User: The target is pyridoxine 5'-phosphate synthase.

Target sequence: MFIDPKEQQIDAAVEIGTPFIEIHTGAYADAKSELKQQEEFKRIKQAISYATEKKIKVNAGHGLTYHNVQRIPQLPDIYELNIGHAIIGRALFSGMATAVTDMKKILREARC

Starting minibinder: SPPPLRLRIRIEVEYPVGGGRSGVLRDSPPPLADDDGDDPRVAREATRALLVLLAEAARRSRAAQ

In silico complex, binder last:
Amino acid sequence: MFIDPKEQQIDAAVEIGTPFIEIHTGAYADAKSELKQQEEFKRIKQAISYATEKKIKVNAGHGLTYHNVQRIPQLPDIYELNIGHAIIGRALFSGMATAVTDMKKILREARC
Amino acid sequence: SPPPLRLRIRIEVEYPVGGGRSGVLRDSPPPLADDDGDDPRVAREATRALLVLLAEAARRSRAAQ
Repeated sequence: MFIDPKEQQIDAAVEIGTPFIEIHTGAYADAKSELKQQEEFKRIKQAISYATEKKIKVNAGHGLTYHNVQRIPQLPDIYELNIGHAIIGRALFSGMATAVTDMKKILREARC
Repeated sequence: SPPPLRLRIRIEVEYPVGGGRSGVLRDSPPPLADDDGDDPRVAREATRALLVLLAEAARRSRAAQ
């Protein structure tokens, strides 16, 4: 279930009884300034904490790239990251195995 | 400590169907575990999924035109 990082949408997910949600990271990914990016990151962080308190498992995705993803896996309680075109685009230049390995390295290092 | 993070590669192919309109196909292989040492096999599955979707998109685009 794709939702924005807003409490009202998380409350709706709780009411439906869904075991997982996916927090939409598009506003974070599209941010044009470091200040706006920080604001959107804080919204994602707060949404994850709120959903976790409500016992919902949290995935995140949309618009994440090799350049903006690093902070997201640093947030605790994210179960799964969903990344699409960034990996495919990089794979056109490096090959799929390298593109996947590079992304996994970023995620692993962020969780250390 | 946080649990292991999983990575899901989400594949999406958009193809023309005429008149300025598009169709979309989506697929994703099983997610990767953070501590999974089997990257080459899962990367091959992602490649296969992409190629299957590209072939199907081409077929649907031709059929639509």

Model: Every structure and outcome here is predicted, and none comes from a measurement.

User: Binder D39, in the helix, forms a salt bridge with target K104. Which direction does binding move with D39N?

Model: Predicted binding stays about flat. N39 still lies against target K104 and hydrogen-bonds to it and T101, which may offset the lost charge pairing. The starting design stays.

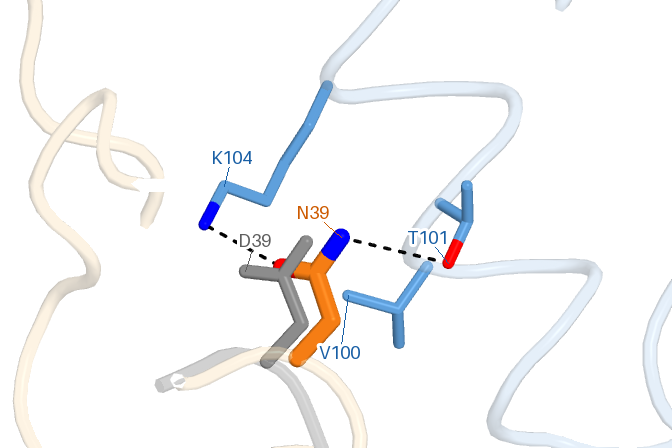
D39N is shown with the old side chain gray, the new one orange, and target V100, T101 and K104 blue. In every panel, a dashed line is a polar contact in that particular model; the discussion ignores those that don't recur across predictions.

User: Binder loop residue R10 pairs with target E22, rests on N82 and shares a backbone hydrogen bond with I83. Does R10E favor or disfavor complex formation?

Model: Neither, by prediction. E10 loses the salt bridge but keeps the other contacts, suggesting that the positive charge is dispensable.

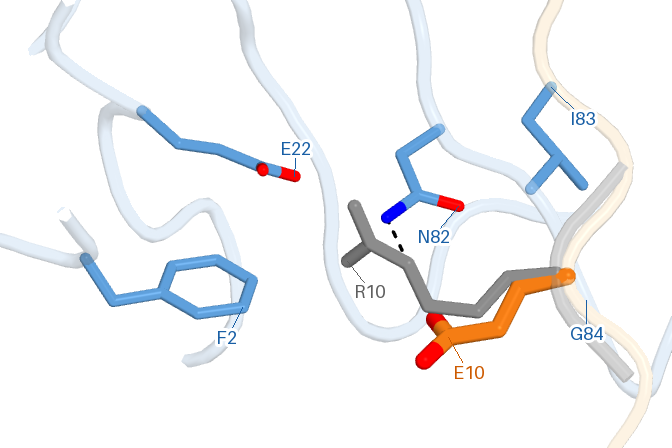
R10E is shown with target E22, N82 and I83.

User: Would R10V, replacing that same salt-bridging arginine, improve on the best design so far?

Model: No, it is a lateral change in the predictions. Valine also retains the contacts with target N82 and I83, so these apparently need no long side chain.

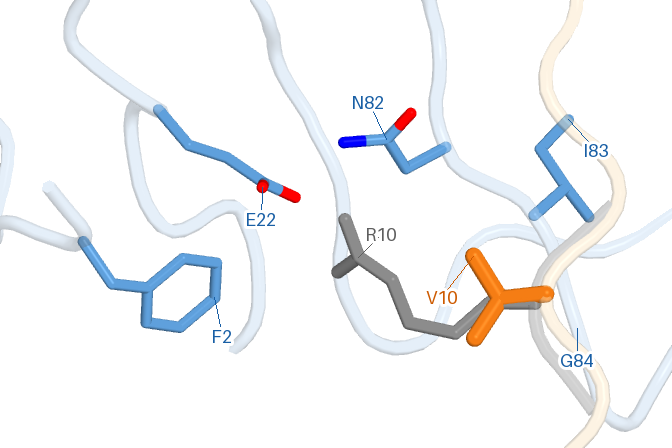
R10V appears beside target E22, N82 and I83.

User: Binder D36, in a loop, hydrogen-bonds through its backbone to target K104. True or false: D36E would favor binding.

Model: False; computed binding is about the same. E36 only grazes target K104, so that hydrogen bond probably contributes little.

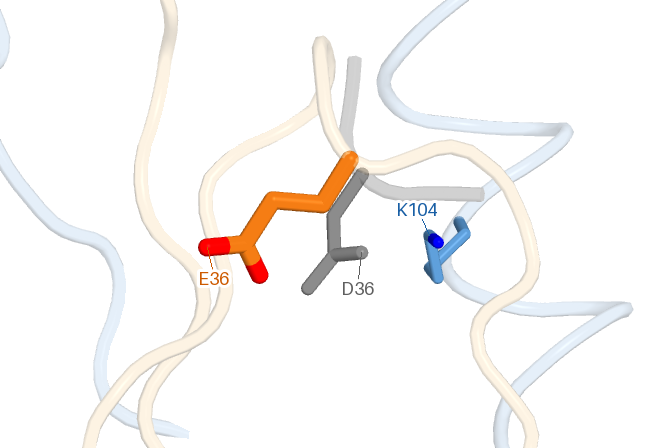
D36E is shown with target K104.

User: Binder strand residue L7 nestles against target I83, I87, M103 and L107. Does binding rise after L7Y?

Model: No, it is predicted to fall. The variant has no reliable modelled placement, so its contacts are unknown. Tyrosine may be too bulky and polar for this hydrophobic pocket.

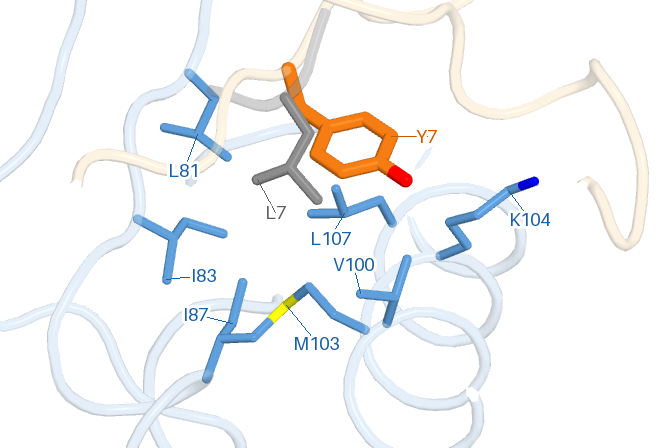
L7Y appears among target I83, I87, M103 and L107.

User: Is D39V, which removes the binder's charge pairing with target K104, a gain or a loss?

Model: A predicted gain, making this the best design so far. V39 sits against target V100, and binder R6 gains a salt bridge to target E80. Since asparagine made little difference, the benefit likely comes from nonpolar contact more than from removing the charge.

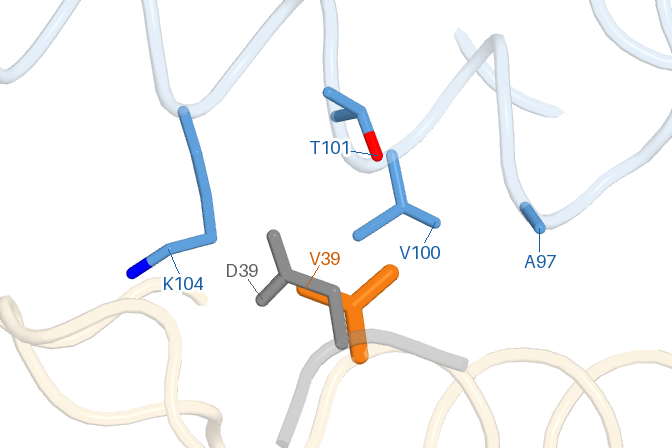
D39V is shown with target A97, V100, T101 and K104.

User: Binder loop residue P31 now just brushes target E80. Which way does binding move with P31T?

Model: Nowhere much, as modelled, so P31 stays. T31 touches and hydrogen-bonds to target E80, but binder R6 loses its salt bridge there, perhaps an even trade.

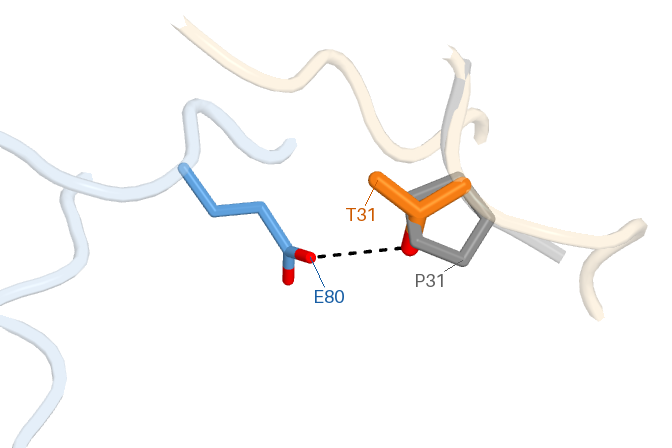
P31T appears beside target E80.

User: Binder G19, in a loop, has no lasting target contact. Is complex formation favored by G19D?

Model: It is predicted to be unaffected. The aspartate makes no stable contact either, which probably explains this.

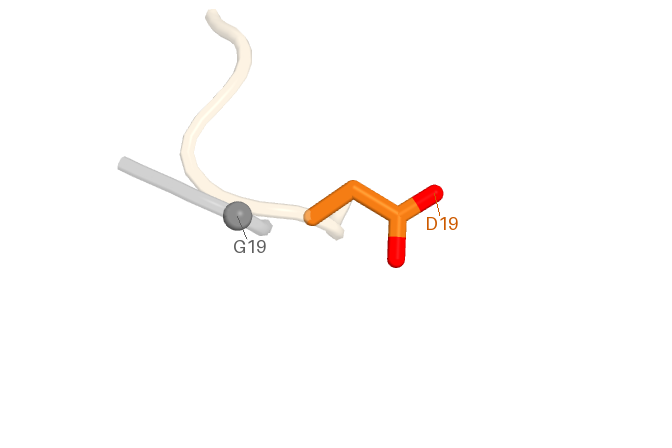
G19D is shown with no target residue close enough to draw.

User: Binder loop residue P29 also lacks a regular partner on the target. Would the P29V variant be an improvement?

Model: No, the computed change is lateral. V29 likewise fails to engage the target, so this position seems peripheral.

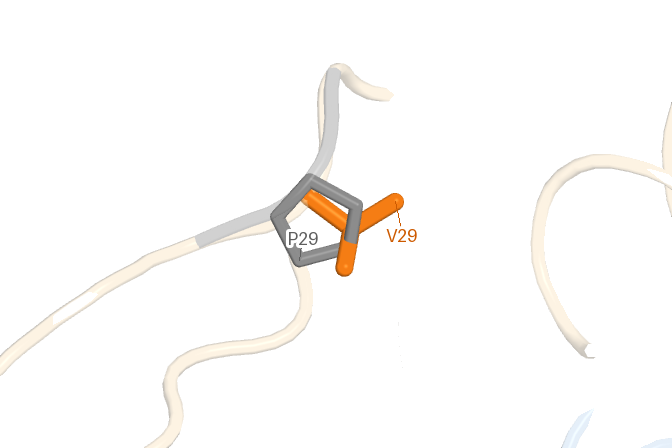
P29V is shown with no target residue nearby.

User: True or false: R10M, replacing the binder arginine paired with target E22, would favor binding.

Model: False; expected binding hardly changes. Like glutamate and valine, methionine keeps the contact with target N82 and the backbone bond to I83, which seem to matter more than the salt bridge.

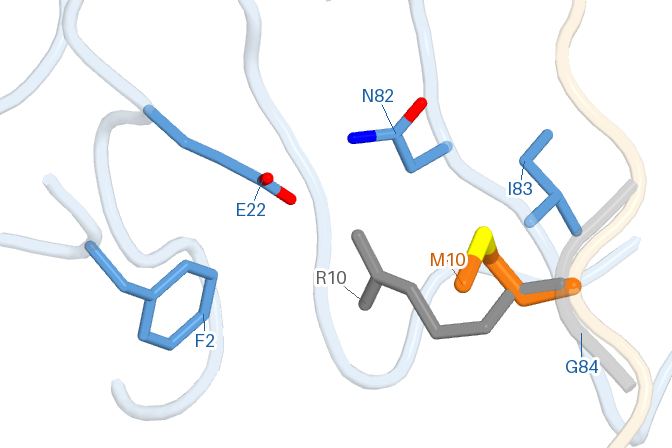
R10M appears with target E22, N82 and I83.

User: Binder P31 skims target E80, while G19 and helix residue A49 have no persistent contacts. Determine whether binding rises after G19D+P31T+A49K.

Model: Yes, predicted binding rises, and all three replacements join D39V in the best design so far. T31 hydrogen-bonds to target E80, this time without costing binder R6 its salt bridge. D19 and K49 make no lasting target contact. G19D and P31T were each neutral alone, and A49K has no variant of its own, so no single replacement can take the credit.

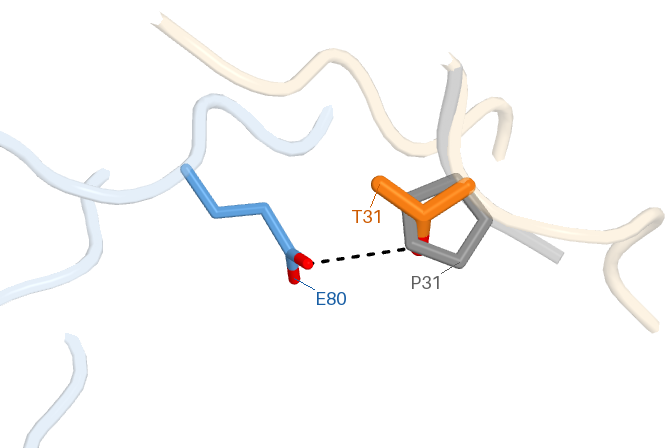
P31T is shown with target E80.

User: Binder R10 contacts target E22, N82 and I83, binder D36 now pairs with target K104 and R108, and binder helix residue L50 grazes target I88. Does R10P+D36F+L50K favor or disfavor the complex?

Model: It strongly disfavors it in the predictions. P10 touches target N82, I83 and G84 but loses the salt bridge and backbone bond. Binder F36 and K50 hold no contacts, and binder I9 and T31 let go of target V100 and E80, respectively. Proline's lack of an amide hydrogen is a plausible cause, though the other replacements may share the blame.

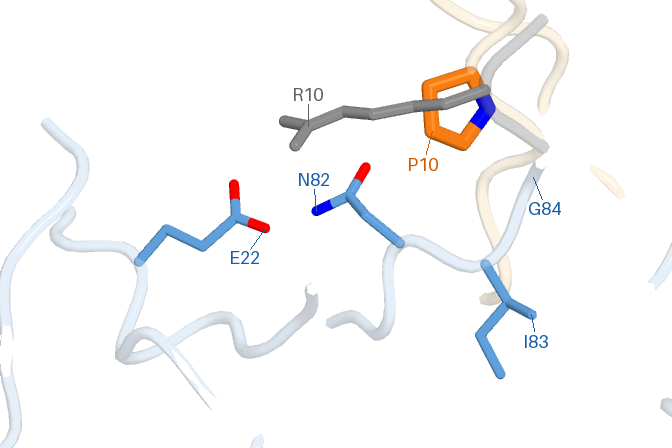
R10P appears with target E22, N82, I83 and G84.

User: Binder A43, in the helix, lies against target M96 and A97. Would switching to the A43F variant improve binding?

Model: No, it is a large predicted setback. No dependable bound arrangement emerges. The helix probably sits too close to the target here to fit an aromatic ring.

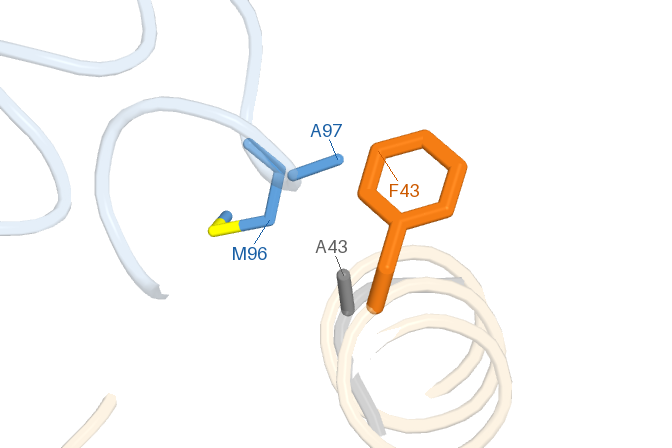
A43F is shown beside target M96 and A97.

User: In the binder's loops, P2 rests on target R111, while L32 leans on target K104 and D34 brushes it. True or false: P2V+L32V+D34E would favor binding.

Model: False; it is expected to disfavor binding. V2 reaches target P76 as well as R111, but V32 and E34 disengage, and binder I9 and T31 again lose target V100 and E80. New nonpolar contacts elsewhere apparently fail to compensate, and the individual effects cannot be separated.

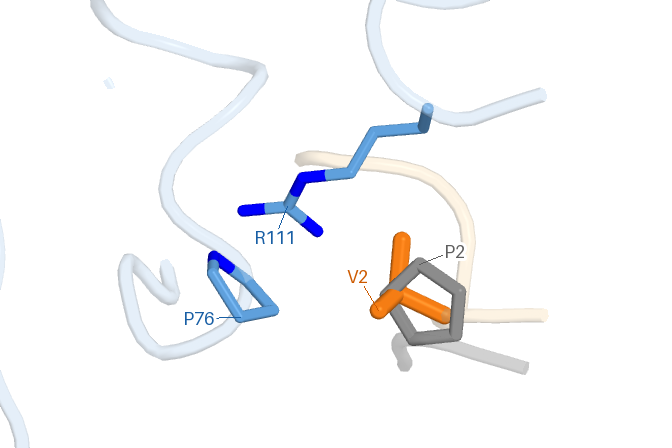
P2V appears with target P76 and R111.

User: Binder L7 occupies the hydrophobic pocket, T31 bonds to target E80, and D36 pairs with target K104 and R108. Does binding rise after L7V+T31Q+D36E?

Model: No, computed binding falls sharply. In the pocket V7 keeps only target L107, while Q31 leaves target E80 and E36 scarcely reaches target R108. Binder R6 also loses its backbone bond to target Y79. An underfilled pocket may contribute, but this variant does not isolate it.

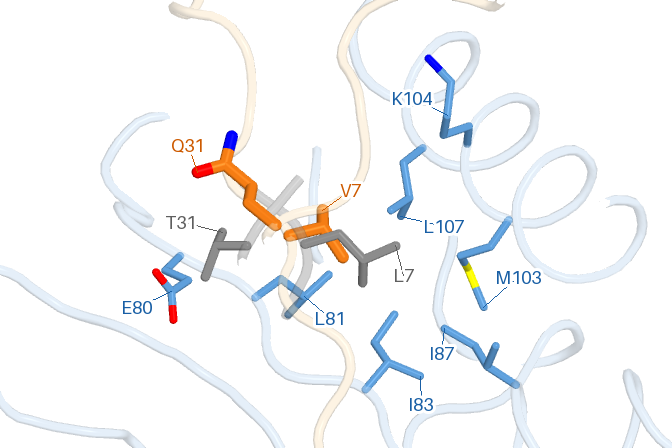
L7V+T31Q is shown with target E80, I83, I87, M103 and L107.

User: Binder L5, just before the strand, touches target P73, I78, E80, L81, L107 and R111. Is L5V a gain or a loss?

Model: Seemingly a gain, by prediction, and it is carried forward. V5 gives up target P73 and R111 and keeps the rest. The contacts alone do not explain the improvement; valine's preference for an extended backbone might steady the adjoining strand.

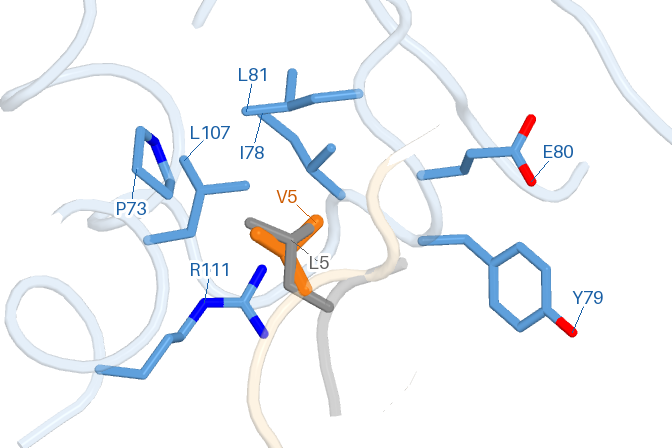
L5V appears among target P73, I78, E80, L81, L107 and R111.

User: Binder strand residue R8 lies along target E80 and N82, with backbone bonds to L81 and I83. Which direction does binding move with R8S?

Model: It stays level in the predictions, so R8 remains. Serine keeps the backbone bonds and hydrogen-bonds to target E80 and N82, while binder T31 loses target E80 and binder V5 loses target L107. Gains and losses may cancel.

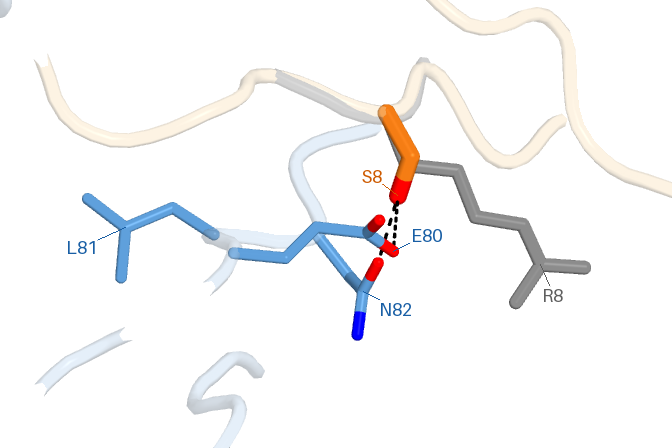
R8S is shown with target E80, L81 and N82.

User: Which design is best overall?

Model: The one carrying L5V+G19D+P31T+D39V+A49K. It is predicted to bind far better than the start, with a confidently modelled interface.

Final sequence: SPPPVRLRIRIEVEYPVGDGRSGVLRDSPPTLADDDGDVPRVAREATRKLLVLLAEAARRSRAAQ

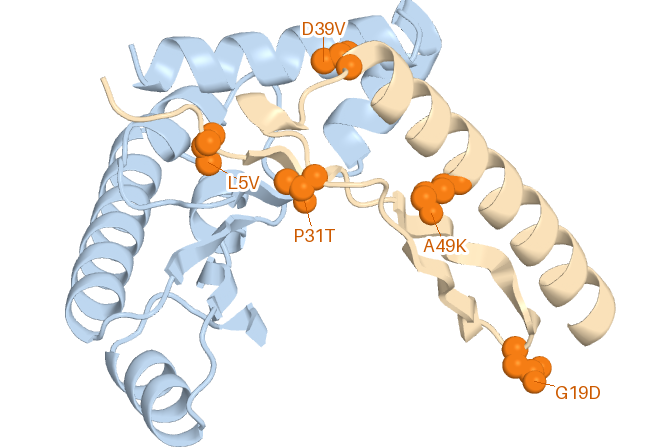
The final complex shows the target in pale blue and the binder in pale orange, with side chains that differ from the start as orange spheres.

User: What does this target want from a binder?

Model: The predictions favor a strand paired with the target's edge, through backbone bonds from binder positions 6, 8 and 10 to target Y79, L81 and I83. Side chains at 8 and 10 can vary, although proline at 10 is suspect. Binder position 7 favors leucine for the pocket formed by target I83, I87, M103 and L107; tyrosine fares worse, as does a combination containing valine.

They also favor compact nonpolar side chains on the binder: valine at 5 against target I78, L81 and L107, valine at 39 against target V100, and alanine at 43 against target M96 and A97, where a bulky ring is best avoided. Binder T31, bonded to target E80, and L32 and D36, near target K104, look worth keeping, though that support comes only from combined replacements.